Shaping a minibinder against ribosomal protein uL29

An arginine stood out on the target's helical surface, approached from the starting binder by acidic and hydrophobic side chains alike. The target was large ribosomal subunit protein uL29 from a Planctomycetota bacterium, and the binder was an 85-residue minibinder. All structures and changes in binding described here were predicted, not measured.

Target sequence: MKELRSMSDKVLNEELKKLREQHFDLRSQTVTEKVTDTSQFSKLRKDIARAQTELSARRIKTAKAGK

Starting binder: PSLRDLVRAYMEAYEEGPEARRRVVRRIARFFRRHGVDMSEEEVDEAMGVLYRDIRRFAEESGLSEEEMEEMMVTAVEGLMEALQ

Modelled complex:
Amino acid sequence: MKELRSMSDKVLNEELKKLREQHFDLRSQTVTEKVTDTSQFSKLRKDIARAQTELSARRIKTAKAGK
Amino acid sequence: PSLRDLVRAYMEAYEEGPEARRRVVRRIARFFRRHGVDMSEEEVDEAMGVLYRDIRRFAEESGLSEEEMEEMMVTAVEGLMEALQ
């Protein structure tokens, strides 16, 4: 699993965009080619969710520090 | 209630309206506090809203089922709790 905490905000957003594109591409193949291994979808969704979480956690930590 | 139950309640309440959403946010904030996560109701409301809107947009664009979207939400909220403990 990638170490998301070491990524800058810019790199993390680029990674999130890449993961979303990979998921979309895989979904397109499923519609057209009968992809049978759905574990790839679950892994991509989890990685997307974790990247979104890291961005949200950074915002909360910043807000708490400024109070 | 389990975290999955609270996440499902949040997703349902968000679509109902702001009063329903705030009631579930208070429940989530209490759950977080019992598990060592120090977030105000306002902070919980903001974090949950951002996560849900992003995941819902992704789910709509990608044609995900409600169950798949719920799975993403649970993963995201679990990670948030871990990061802020």

That arginine, target Arg45, formed salt bridges with binder Glu68 and Glu71 and lay against binder Leu64 and Met72. Farther along the binder's fourth helix, Thr75, Leu80 and Leu84 followed the target from Ala49 to Lys61. From the third helix, Phe58 met target Arg20, His23 and Ile48, while Glu43 paired with target Lys64. Each candidate was made from the baseline, meaning the best design so far, and compared with it.

1. Binder Glu68 to Gln, when placed in the baseline, left predicted binding about where it was. Glutamine still rested against target Arg45 but gave up the salt bridge, and binder Glu43 lost its packing against target Lys64. A neutral side chain of similar shape apparently sufficed here, perhaps because binder Glu71 also paired with the arginine. The swap was not kept.

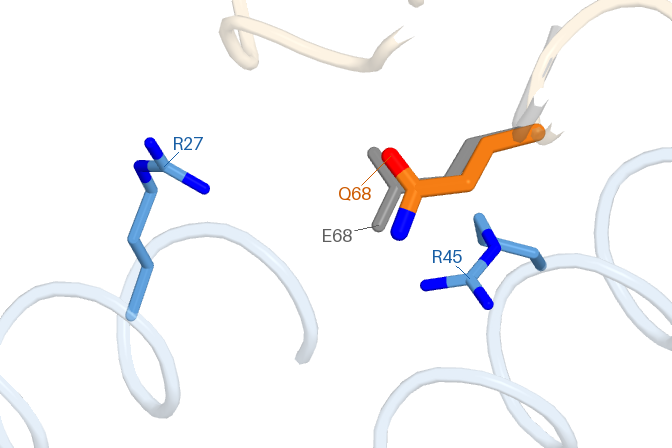
Binder Glu68 (gray) to Gln (orange), with target Arg27 and Arg45 in blue. Each close-up shows one of several predicted models, with close polar atoms joined by dashes; the text follows the consensus of the predictions, so the two can differ.

2. With Met72 to Phe in place, the binder was predicted to underperform the baseline. Methionine had reached from the fourth helix to target Arg45 and Ile48, whereas the candidate had no reliable placement on the target. A rigid ring may have fitted poorly where a flexible chain could adapt. Met72 stayed.

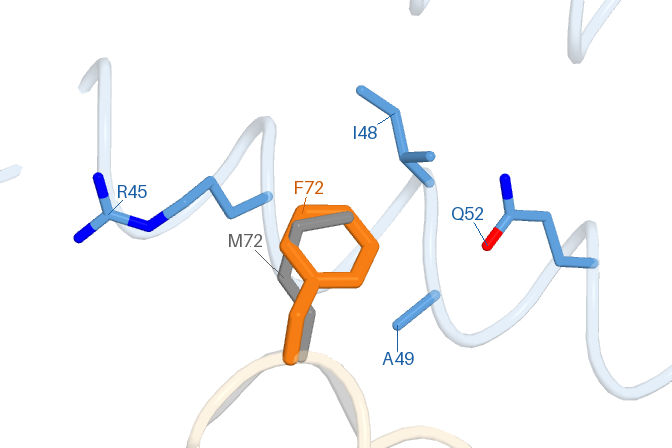
Binder Met72 to Phe, with target Arg45, Ile48, Ala49 and Gln52.

3. This candidate carried binder Leu51 to Lys. The predicted verdict was a loss. On the third helix, leucine had leaned against target Gln52 and Ser56; with lysine, the bound arrangement became uncertain. Partly burying a charge between helices could explain the cost, and the swap was dropped.

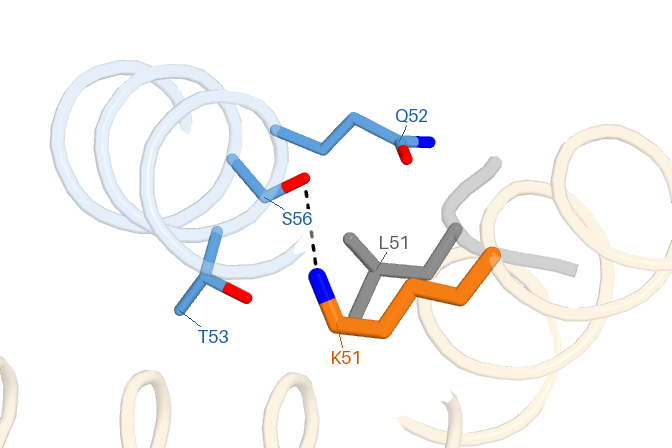
Binder Leu51 to Lys, with target Gln52, Thr53 and Ser56.

4. Judged against the baseline, binder Ala83 to Arg conferred improved predicted binding. Near the end of the fourth helix, alanine had offered only a backbone hydrogen bond to target Lys61. Arginine lay against target Arg5, Ala57 and Lys61 and formed a salt bridge with target Glu54, while binder Thr75 gained contact with target Lys46. These additions seemingly outweighed the nearby positive charges of Arg5 and Lys61. Arg83 joined the baseline.

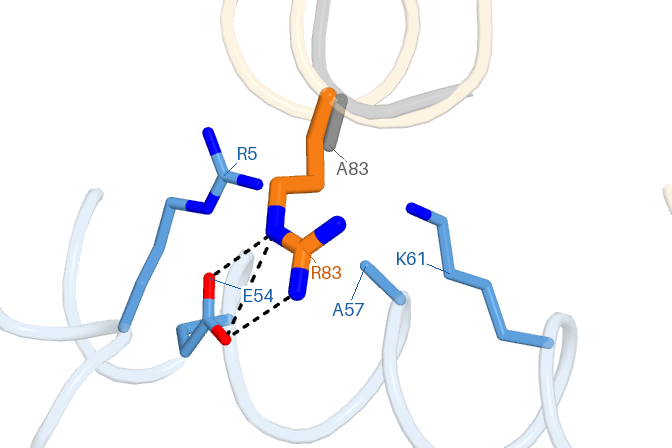
Binder Ala83 to Arg, with target Arg5, Glu54, Ala57 and Lys61.

5. When the updated binder was edited by Met72 to Phe, it was expected to bind far less strongly. Once again, methionine's contacts with target Arg45 and Ile48 gave way to a complex that could not be modelled with confidence. The distant Arg83 evidently did not compensate for the ring, and methionine was retained.

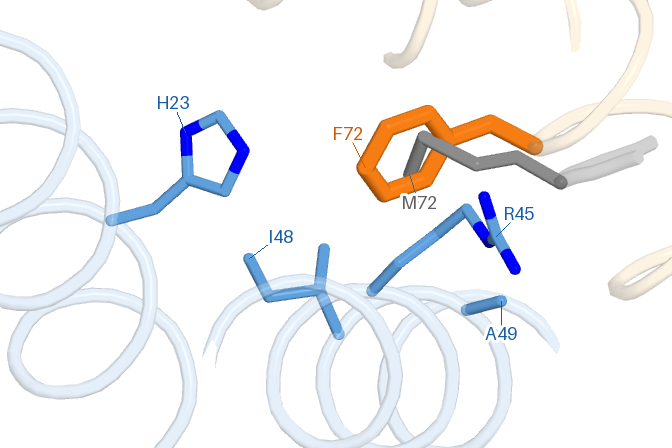
Binder Met72 to Phe, with target His23, Arg45, Ile48 and Ala49.

6. Binder Asp54 to Lys, when placed in the baseline, shifted predicted binding favorably. The short aspartate on the third helix had only grazed target Gln52, whereas lysine settled against it. Lysine carries its charge at the end of a long hydrocarbon stem, and that reach may explain the benefit on so basic a target. The swap was carried forward.

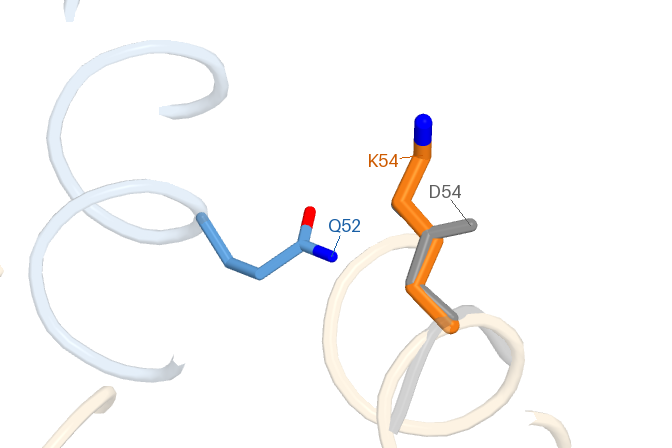
Binder Asp54 to Lys, with target Gln52.

7. With Leu51 to Ile, Leu64 to Gly and Gly79 to Ala in place, the binder outperformed the baseline in the prediction. Position 51 let go of target Gln52 and Ser56, and loop position 64 left target Arg45, but Ala79 rested on target Thr53, which glycine had scarcely reached. Binder Glu68 gained a salt bridge to target Arg27, and binder Glu71 gained a hydrogen bond to target Ser42 and packing against Lys46. Binder Met39, Ala76 and Leu80 loosened from target Ile60, Thr53 and Ser56, respectively. Alanine favors helices more than glycine does, but no single swap could be credited. All three entered the baseline.

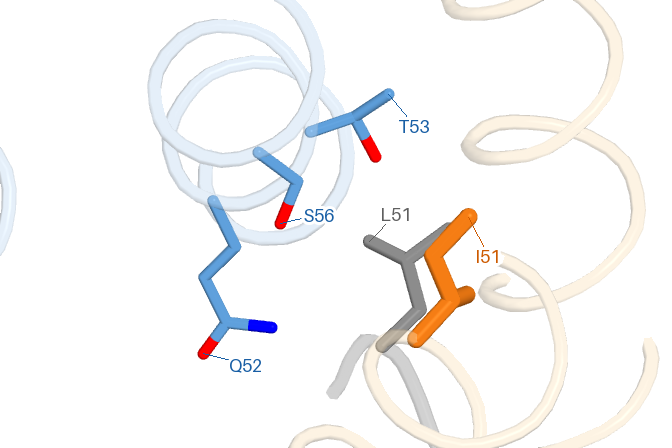
Binder Leu51 to Ile, with target Gln52, Thr53 and Ser56.

8. The swap here was binder Glu71 to Arg. The computed verdict was a large loss. Glutamate had hydrogen-bonded to target Ser42, paired with Arg45 and lain against Lys46; with arginine, no dependable complex emerged. The reversal probably replaced attraction with repulsion beside these basic residues, and Glu71 stayed.

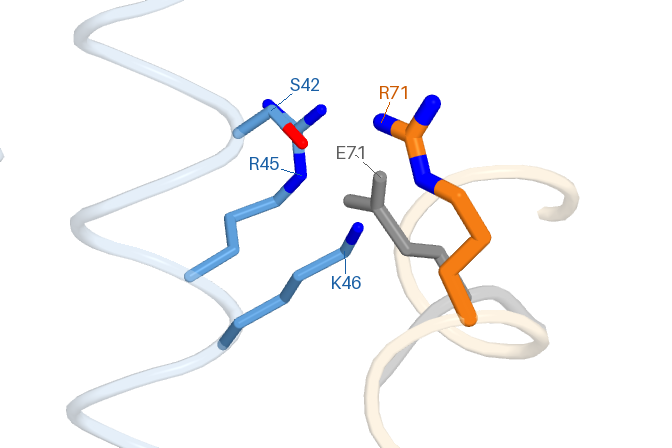
Binder Glu71 to Arg, laid onto the earlier design's pose, with target Ser42, Arg45 and Lys46.

9. Judged against the baseline, binder Ala76 to Glu greatly diminished predicted binding. Alanine, midway along the fourth helix, had only brushed target Ala49 and Thr53, yet the candidate could not be placed reliably. Light contact need not mean spare room: a larger, charged group may have been crowded and deprived of water there. The swap was discarded.

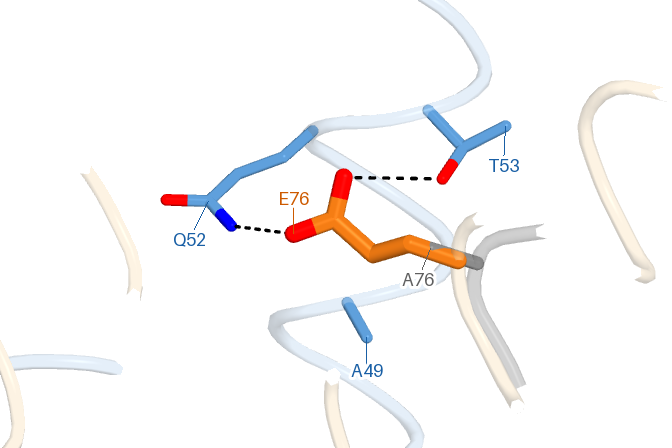
Binder Ala76 to Glu, with target Ala49, Gln52 and Thr53.

10. Edited by Met39 to Tyr, Ala76 to Met and Arg83 to Asp, the binder was expected to bind far less strongly. Loop residue Met39 had lightly touched target Ile60 and Lys64, Ala76 had skimmed target Ala49 and Thr53, and Arg83 had paired with target Glu54. The new arrangement was too uncertain to read. Aspartate facing that glutamate, or extra bulk at the other positions, could have been responsible, but the effects were inseparable. None was kept.

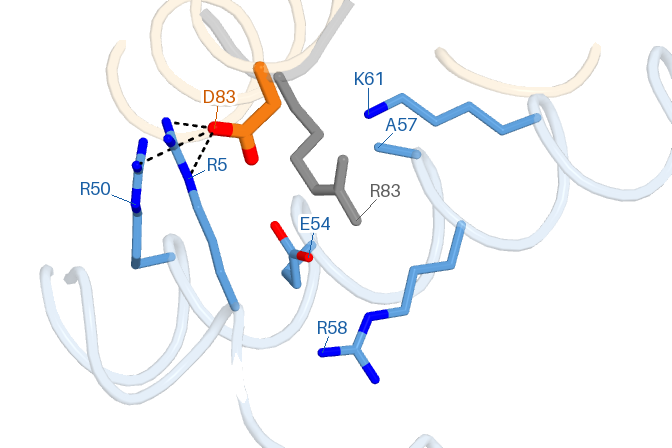
Binder Arg83 to Asp, with target Arg5, Arg50, Glu54, Ala57, Arg58 and Lys61.

11. Binder Lys54 to Glu, when placed in the baseline, shifted modelled binding unfavorably. Lysine had lain against target Gln52, close to the like charge of target Arg59; glutamate instead formed a salt bridge with target Arg20. Charge pairing alone would have suggested a gain, so it did not explain the result. Both acids fared worse than lysine here, possibly because neither packed well against Gln52. Lys54 remained.

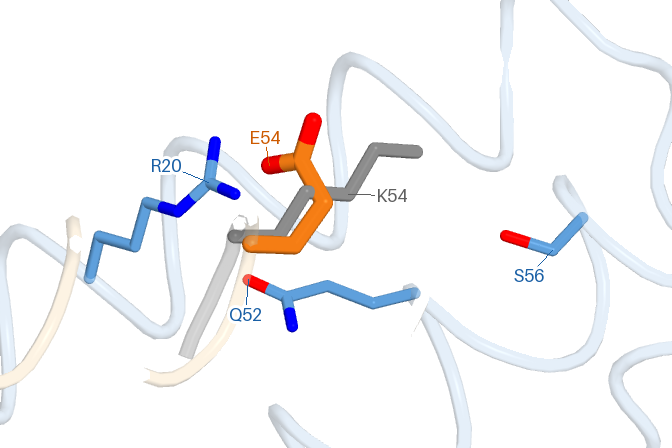
Binder Lys54 to Glu, with target Arg20, Gln52 and Ser56.

12. With Glu68 to Arg in place, the binder was predicted to fall far below the baseline. Glutamate had by now bridged target Arg27 and Arg45, and its replacement left no trustworthy bound structure. Since neutral glutamine had been tolerated, albeit in an earlier baseline, adding a bulky positive group probably mattered more than removing the acid. Glu68 was retained.

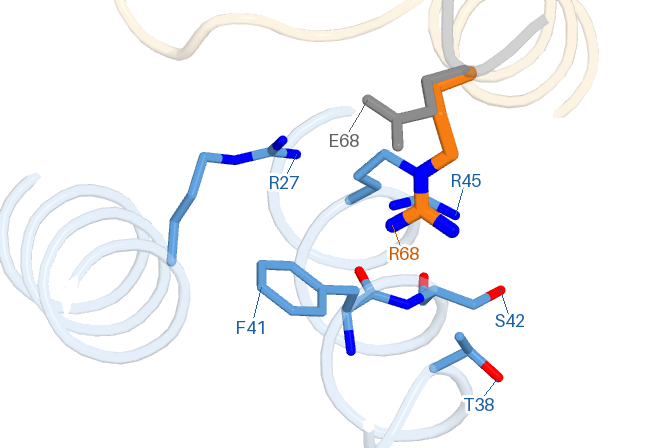
Binder Glu68 to Arg, laid onto the earlier design's pose, with target Arg27, Thr38, Phe41, Ser42 and Arg45.

13. This candidate carried binder Leu80 to His. The predicted verdict was a heavy loss. Leucine on the fourth helix had covered target Thr53 and Ala57, while the histidine variant found no convincing fit. The methyl groups of those small residues plausibly suited an aliphatic partner better than a flat, polar ring. The baseline stood.

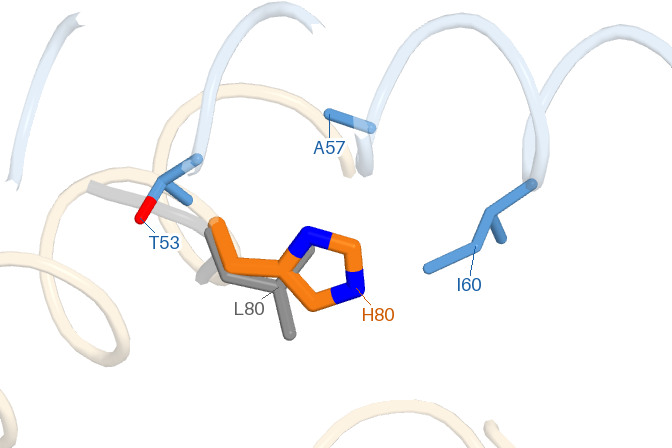
Binder Leu80 to His, laid onto the earlier design's pose, with target Thr53, Ala57 and Ile60.

14. Judged against the baseline, binder Ile51 to Met, Phe58 to Leu and Met72 to Ile together conferred much weaker predicted binding. Met51 just reached target Thr53, where isoleucine had made no lasting contact. Leu58 kept target His23 and Ile48 but exchanged Arg20 for Arg45, and Ile72 met target Lys46 instead of Arg45, Ile48 and Ala49. Binder Ser62 and Glu68 both released target Arg27, and binder Glu43 lost target Lys67. New contacts, from binder Ser62 to target Phe41 and Arg45 and from binder Met39 to target Ile60, did not compensate. Reshaping the hydrophobic center seemed to have shifted the interface, although no swap was isolated. All were dropped.

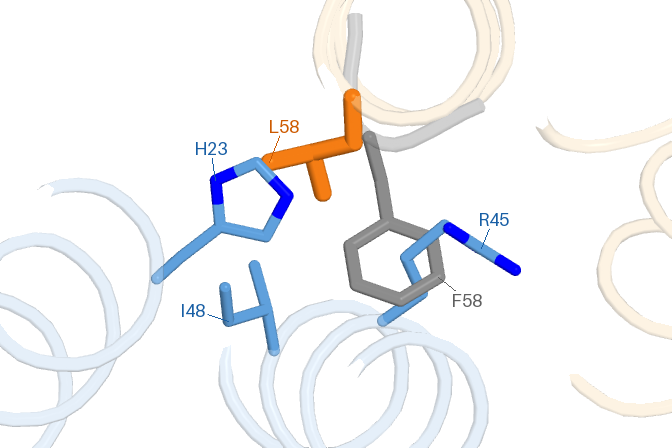
Binder Phe58 to Leu, with the old binder laid onto the new pose, beside target His23, Arg45 and Ile48.

15. Edited by Leu80 to Ser, the binder was expected to bind much less strongly. Leucine's packing against target Thr53 and Ala57 gave way to an unresolved complex. Small serine and bulky histidine had now both fared badly, which pointed to lost hydrophobic contact more than to crowding alone. Leu80 stayed.

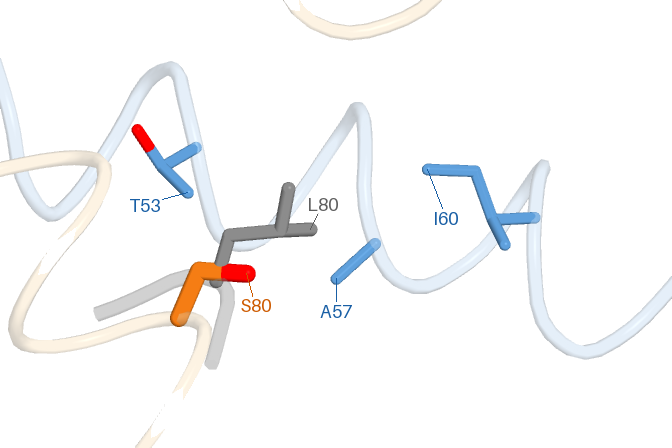
Binder Leu80 to Ser, laid onto the earlier design's pose, with target Thr53, Ala57 and Ile60.

16. Binder Ala79 to Met, when placed in the baseline, shifted predicted binding unfavorably. Methionine kept alanine's contact with target Thr53 and also reached target Met1, Arg50 and Glu54, but binder Glu43 lost its salt bridge to target Lys67. The longer side chain may have bought local contact at the expense of the wider fit. It was not kept.

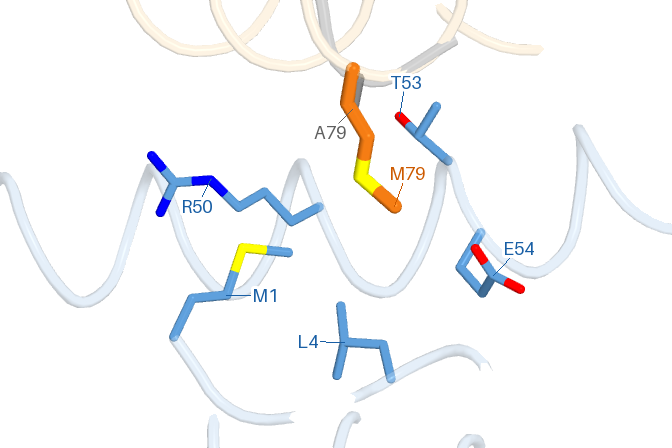
Binder Ala79 to Met, with target Met1, Leu4, Arg50, Thr53 and Glu54.

The best design overall was candidate 7, whose predicted binding was far better than that of the start and whose interface was modelled with confidence. It carried Leu51 to Ile, Asp54 to Lys, Leu64 to Gly, Gly79 to Ala and Ala83 to Arg.

Final binder: PSLRDLVRAYMEAYEEGPEARRRVVRRIARFFRRHGVDMSEEEVDEAMGVIYRKIRRFAEESGGSEEEMEEMMVTAVEALMERLQ

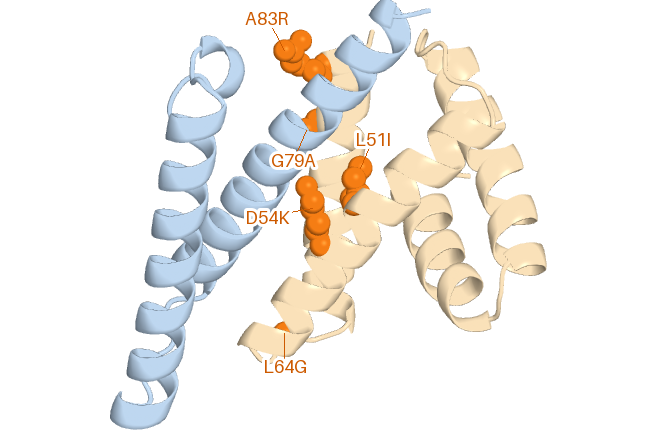
The whole final complex, with the target pale blue, the binder pale orange and side chains that differ from the start as orange spheres.

The predictions favored a binder that matched the target's charges locally. Glutamates at binder positions 68 and 71 suited the patch of target Arg27, Arg45 and Lys46, although glutamine was tolerated at 68 early on. Long basic side chains were favored elsewhere, with binder Arg83 reaching target Glu54 and binder Lys54 lying against target Gln52.

The favored design also held hydrophobic side chains against the target's helices: binder Phe58 and flexible Met72 around target Ile48, and binder Leu80 over target Thr53 and Ala57, with small alanines at binder positions 76 and 79. Binder Glu43, Thr75 and Leu84 added contacts but were never varied. The predictions argued against arginine at binder position 68 or 71, phenylalanine at 72, lysine at 51, an acid at 54, polar residues at 80 and long side chains at 76 or 79.